# Designing a minibinder for dihydrodipicolinate reductase

The target is dihydrodipicolinate reductase from Paracoccaceae.

Target sequence: MRKLTTALALTAATLTVTALPATAEILSRDRIAKEIIGKPLTTSRKGMTVHLQYNTNGTVRMKAFIISGSGTWKYNDDGICMNMTSGPKKGETCVTFEHLGGNEYRNSEGMVLAVQE

Starting binder: MSPGEREAFVKFFAKAIHRKSGKDEEEAKRDLREALDKGKKAVAAYLKRFFTKEDMDDLHEELLEN

Predicted complex (target, then binder):
Amino acid sequence: MRKLTTALALTAATLTVTALPATAEILSRDRIAKEIIGKPLTTSRKGMTVHLQYNTNGTVRMKAFIISGSGTWKYNDDGICMNMTSGPKKGETCVTFEHLGGNEYRNSEGMVLAVQE
Amino acid sequence: MSPGEREAFVKFFAKAIHRKSGKDEEEAKRDLREALDKGKKAVAAYLKRFFTKEDMDDLHEELLEN
């Protein structure tokens, strides 16, 4: 079988150390409070800019041109959970955040969020 | 709104108008571009011709999907 002879191709495994992934560390609650909460956030969906803000009073607002929504959010163990009052979805949506570098974060649903000044 | 965001807006809503009403997608794009030139109030008025409040809520959810 051809595949049995390919085992020796990877004996140089020591070179793989140079390809370490960027550290993807889930933000602590303290970091979420300092870096995400109260900050204007943007993301891109279907080519449009979506504005999002988790307010310190437990409200959340979302806006994309003429489409808007609002709801509430709360901390959970390792992130936040939110419930939007606009839109048909029921129940909570809970996400964690990881820092990508600079002003950019990724949530656990894969959305890239940029903190605006 | 950047030129790219403008065209993404036109594409998204023209497709939605076609799905809802059967209106020719290219006609809807022209109408949306004309409305955009007039401002947000004109855009809102044009979309209200096709979409109920519930329809707009559904489009909001579609926008947020991956």

Every structure and binding effect described here is predicted by computation, not measured.

## The first helix

If you try Phe12Leu in the starting binder, our first parent, what do you anticipate for binding? A predicted decline. The binder's Phe12 rests against target Lys46, and with leucine there the binder has no reliable placement. A broad ring may cover the lysine's hydrocarbon stem better than a small branched chain.

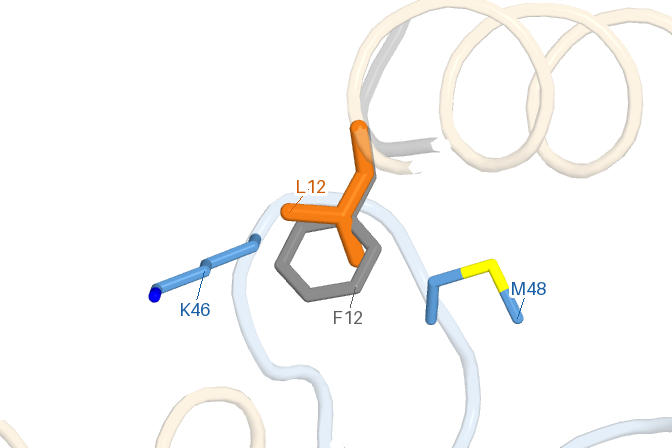
Phe12Leu near target Lys46 and Met48, with the old side chain gray, the new one orange and target residues blue. In every panel, a dashed line is a polar contact in that particular model; a bond that most other predictions lack is treated as absent in the text.

Is Phe12Met favorable or unfavorable? Unfavorable, in the prediction. Methionine is longer and more flexible than leucine, yet the binding arrangement is again uncertain. Hydrophobicity alone seems insufficient beside target Lys46, and Phe12 stays.

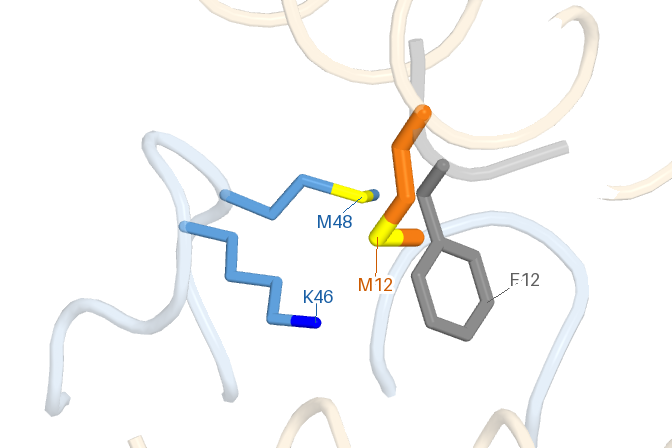
Phe12Met beside target Lys46 and Met48.

Up, down or flat: where does Gly4Ala take predicted binding? Flat. Neither residue makes steady contact with the target. Elsewhere, binder Glu61 loses touch with target Pro88 at no evident cost. The parent keeps its glycine.

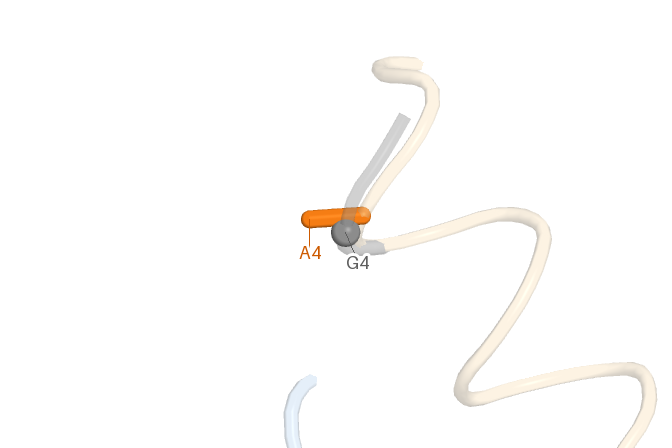
Gly4Ala, with no target residue near enough to be drawn.

## Across the helices

Does Met1Val+Phe9Trp+Glu61Lys+Leu63His help or hurt? It hurts predicted binding badly. In the parent, Met1 touches target Phe65, Phe9 spans target Met48 and Phe65, Glu61 meets target Pro88, and Leu63 lies against target Lys46 and Met48. The variant changes size or polarity at all these sites and cannot be placed with confidence, so no single edit can take the blame.

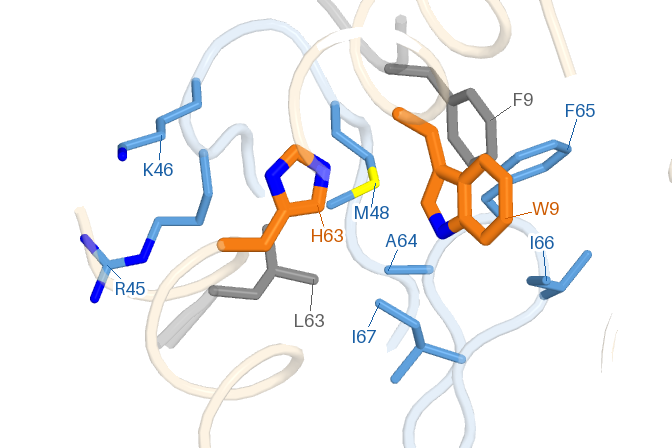
Leu63His and Phe9Trp among target residues including Lys46, Met48 and Phe65.

What would you expect from Glu5Lys+Leu36Ala+Leu47Asn+Glu61Gln? A decline in modelled binding. The parent's Glu5 hydrogen-bonds to target Thr49, while its Leu36 meets target Phe65, its Leu47 grazes target Ile66 and its Glu61 touches target Pro88. Losing hydrophobic surface could matter, but there is no dependable structure of the variant, and the edits cannot be separated.

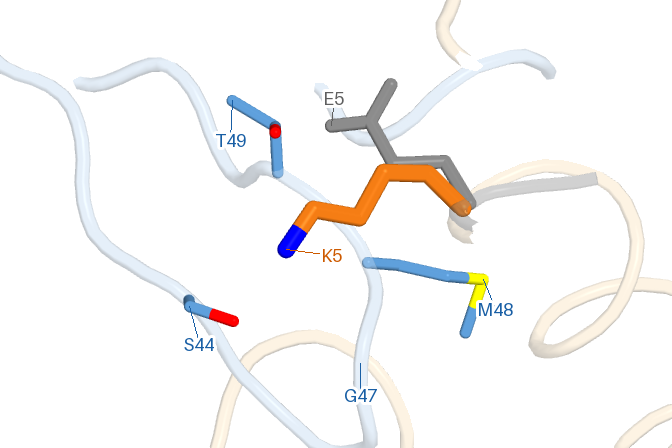
Glu5Lys, with the variant laid onto the parent's pose, near target Ser44, Gly47, Met48 and Thr49.

Would you call Leu64Asn favorable or unfavorable? Strongly unfavorable, as computed. Binder Leu64 hydrogen-bonds through its backbone to target Arg45. Asparagine could offer the same backbone bond, yet no convincing complex emerges, which suggests that leucine's nonpolar side chain helps hold the end of the fourth helix in position.

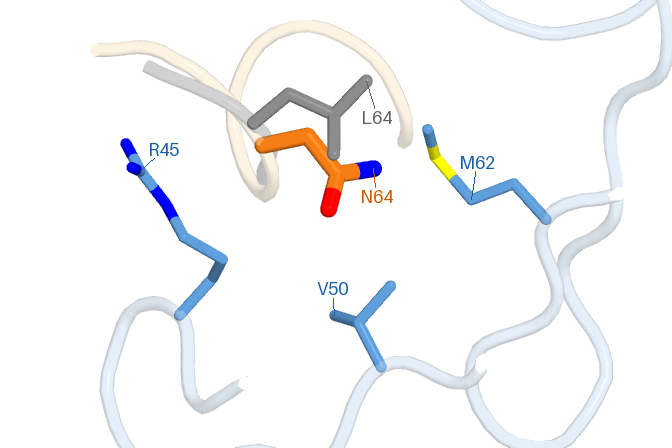
Leu64Asn with target Arg45, Val50 and Met62.

Does binding go up, go down or stay flat with Phe9Lys+Asp57Glu+Glu61Ser+Glu65Met? The prediction is flat. Binder Lys9 lies against target Met48 and Phe65 as the ring did, presumably using its hydrocarbon stem. Binder position 57 loses its faint contact with target Gly87 and Pro88, position 61 trades target Pro88 for a brush with Lys89, and position 65 remains marginal. The starting design is still the parent.

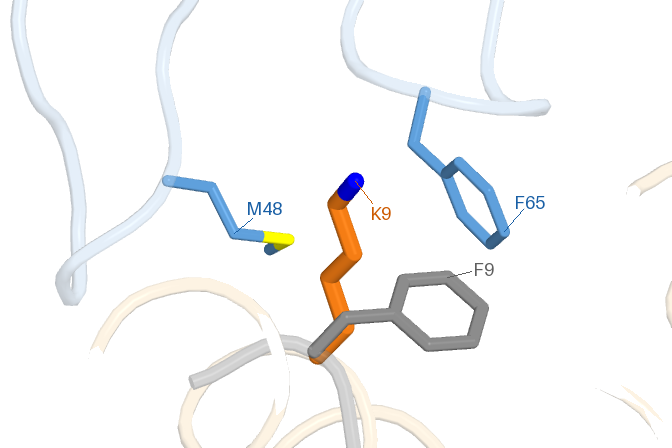
Phe9Lys beside target Met48 and Phe65.

## Around target Lys63 and Phe65

Does Leu36Phe+Lys40Glu+Glu54Asp+His60Ser help or hurt? It helps greatly in the prediction, and this variant becomes the parent. Binder Lys40 puts a positive charge near target Lys63, whereas Glu40 forms a salt bridge with it and still touches target Phe65. Binder Phe36 takes over leucine's contact with that same ring. The binder's Ser60 keeps target Ile67 and adds Pro88, while its Asp54 just reaches target Lys90.

Elsewhere, binder Ala44 meets target Ile66 and binder Lys53 bonds to the backbone of target Ser68, although binder Glu5 releases target Thr49. Turning repulsion into attraction is an appealing explanation, but the gain belongs to the four edits together.

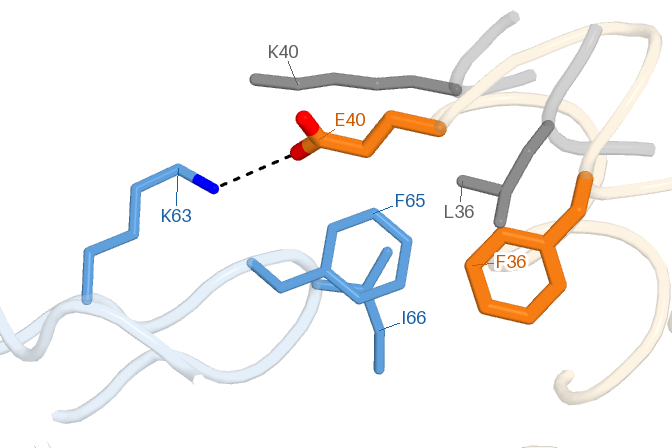
Lys40Glu and Leu36Phe with target Lys63, Phe65 and Ile66.

## The fourth helix and the target's Pro88 loop

If you try Glu61Gly, what do you anticipate? A predicted decline. In this parent, Glu61 lies along target Pro88 and Lys89 and hydrogen-bonds to the latter's backbone. Glycine only grazes target Met84, the binder shifts, and its salt bridge to target Lys63 disappears. Both the missing side chain and a more flexible helix may contribute.

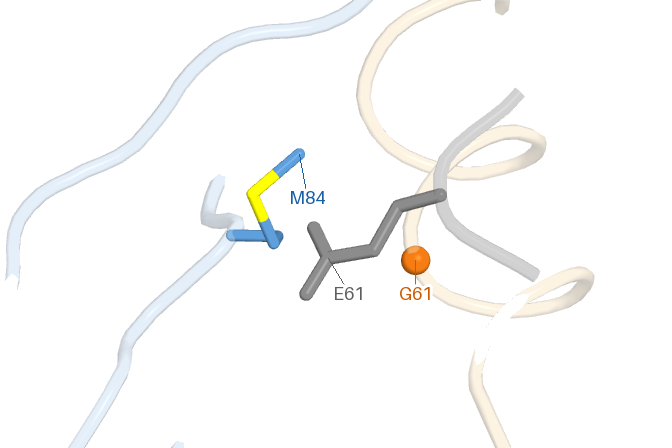
Glu61Gly near target Met84, with the parent laid onto the new pose.

Is Asp55Glu favorable or unfavorable? Favorable, as modelled, and the edit is carried forward. Neither residue touches the target consistently, so the contacts do not explain the gain. Glutamate generally suits a helix better than aspartate and might steady this one.

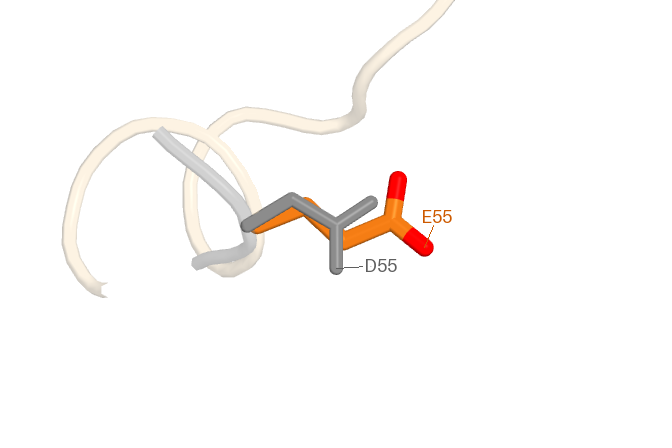
Asp55Glu, with no target residue close enough to show.

Up, down or flat for Ser60Phe? Predicted binding goes down. Binder Ser60 sits against target Ile67 and Pro88, whereas phenylalanine meets target Ile66 and Ile67. Binder Phe9 and Val43 both lose target Ile66, and binder Lys53 loses a hydrogen bond to target Ser86. The ring seems to find room at the expense of other contacts.

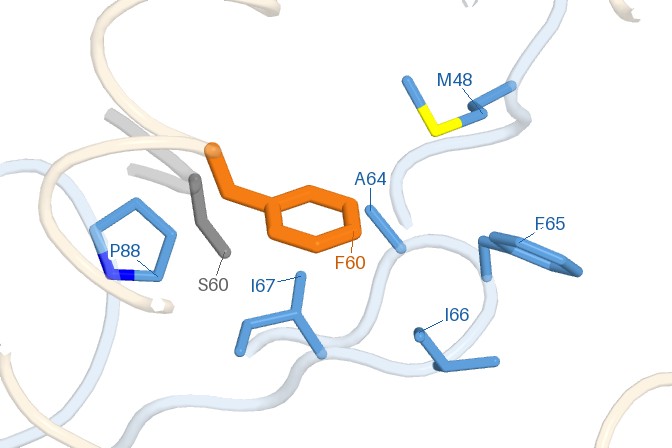
Ser60Phe among target residues including Ile66, Ile67 and Pro88.

Does Glu61Pro help or hurt? It hurts severely, by the computation. Proline still touches target Pro88 but gives up the contact and hydrogen bond with target Lys89. Binder Lys53 also releases target Ser86, and binder Leu64 leaves target Arg45. Proline lacks the backbone hydrogen that a helix uses, so a distortion could explain losses on both sides of the edit.

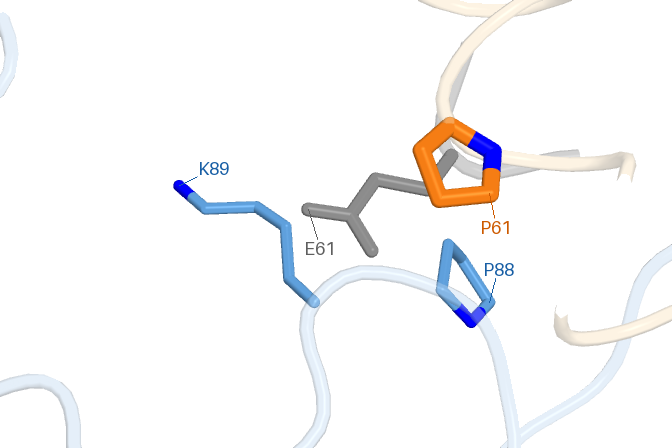
Glu61Pro beside target Pro88 and Lys89.

## The target's Phe65 and Arg45 loops

What outcome would you expect from Glu5Gln+Phe36Ile+Val43Phe+Leu47Arg? A steep decline in predicted binding. Binder Gln5 adds a hydrogen bond to the backbone of target Gly47, and binder Ile36 retains target Phe65. However, binder position 43 loses that ring while keeping target Ile66, and Arg47 abandons leucine's contact with that isoleucine. Binder Glu40 and Ala44 also lose their hold on this hydrophobic pair. Poorer coverage of the patch plausibly outweighs the new bond, though no edit is tested alone.

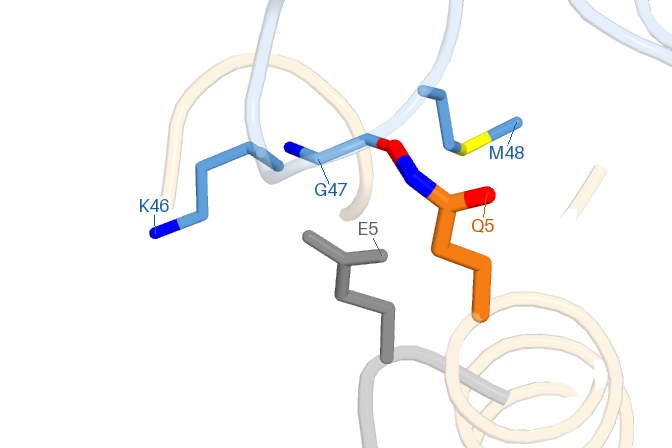
Glu5Gln with target Lys46, Gly47 and Met48.

Would you judge Leu64Asp favorable or unfavorable? Unfavorable, in the model. The parent's Leu64 nestles against target Arg45, Ile67 and Pro88, with a backbone bond to the arginine. Aspartate exchanges these for salt bridges to target Arg45 and Lys89, while binder Glu61 loses its hydrogen bond to that lysine. Taken with Leu64Asn, this suggests that nonpolar packing is worth more here than pairing charges, which must shed water to meet.

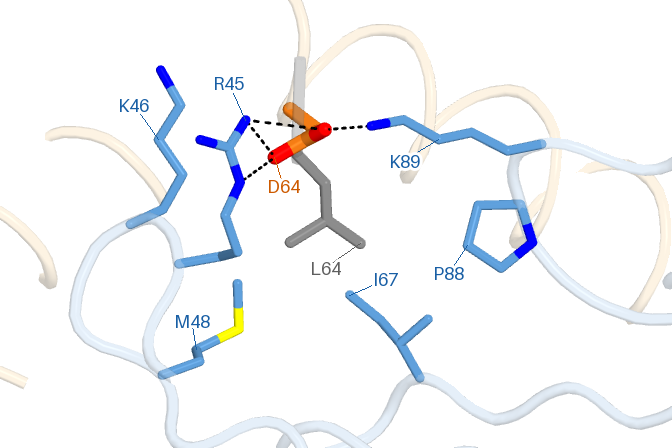
Leu64Asp among target residues including Arg45, Ile67, Pro88 and Lys89.

Does Leu63Tyr send binding up or down, or leave it flat? Down, the prediction says. Binder Leu63 touches target Met48, and tyrosine reaches target Lys46 as well. Meanwhile, binder Glu40 loses its bridge to target Lys63, and binder Met1 and Val43 leave target Met48 and Ile66, respectively. Accommodating the larger side chain may disturb the fit farther away.

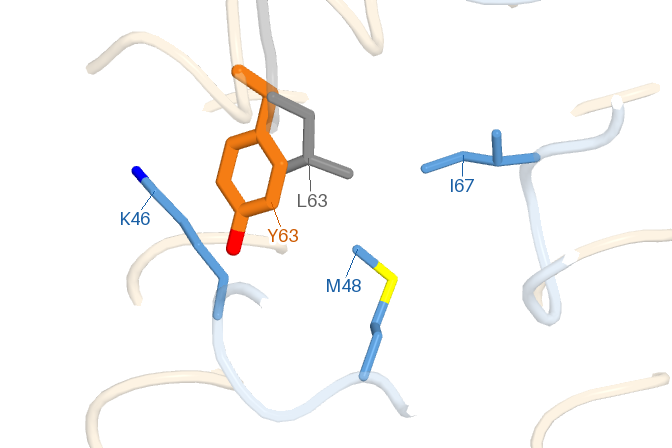
Leu63Tyr with target Lys46, Met48 and Ile67.

## The binder's amino end

Does Glu5Asp help or hurt? It helps predicted binding, and the edit joins the parent. Both acids rest against target Gly47, and binder Met1 loses its contact with target Phe65. A shorter side chain may sit more comfortably by this loop, but the contacts offer no clear reason.

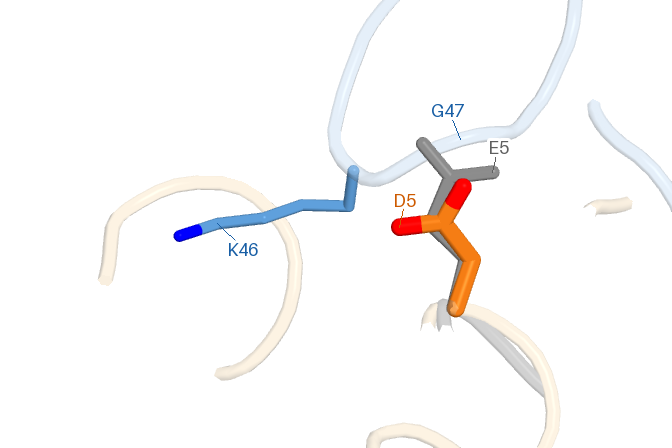
Glu5Asp beside target Lys46 and Gly47.

If you try Met1Ile, what do you anticipate? A computed decline, so methionine stays. Either residue touches target Met48, leaving the difference unexplained by contacts. Perhaps an unbranched, flexible chain adapts better to that surface.

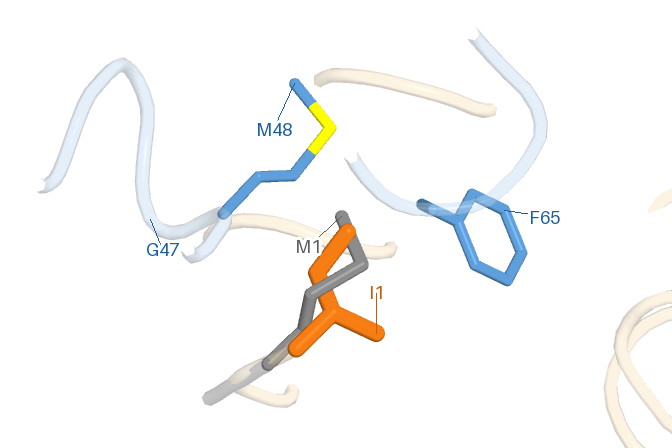
Met1Ile with target Gly47, Met48 and Phe65.

## The whole interface

The best design carries Glu5Asp+Leu36Phe+Lys40Glu+Glu54Asp+Asp55Glu+His60Ser. It is predicted to bind far better than the start, with a confidently modelled interface.

Final binder: MSPGDREAFVKFFAKAIHRKSGKDEEEAKRDLREAFDKGEKAVAAYLKRFFTKDEMDDLSEELLEN

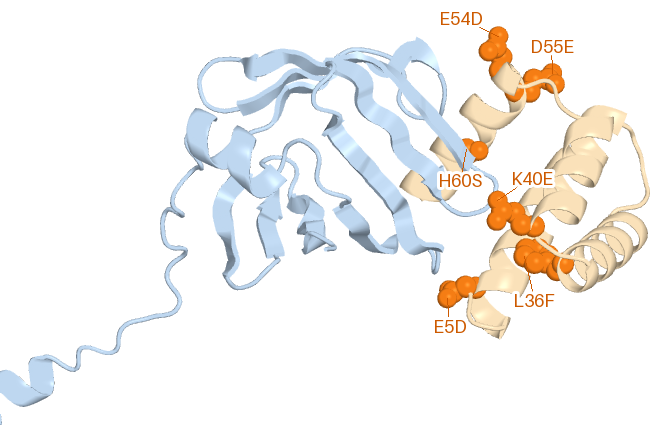
The final complex, with the target pale blue, the binder pale orange and side chains that differ from the start as orange spheres.

What does this target want from a binder? The predictions favor hydrophobic cover for target Phe65 and Ile66, supplied by binder Phe9, Phe36, Val43, Ala44 and Leu47, with an acid at binder position 40 facing target Lys63. Support for these choices comes from contacts and combined edits, and position 9 tolerates lysine in one combination.

Along the fourth helix, they favor polar contacts from binder Lys53, Asp57 and Glu61 to the target stretch from Ser86 to Lys90. That helix also does best with a small residue at 60, glutamate at 55 and leucines at 63 and 64. Near the binder's amino end, Met1, Asp5 and an aromatic Phe12 are preferred.

The predictions argue against bulky rings at binder positions 60 and 63, glycine or proline at 61, and polar replacements at 64, even one that brings new salt bridges.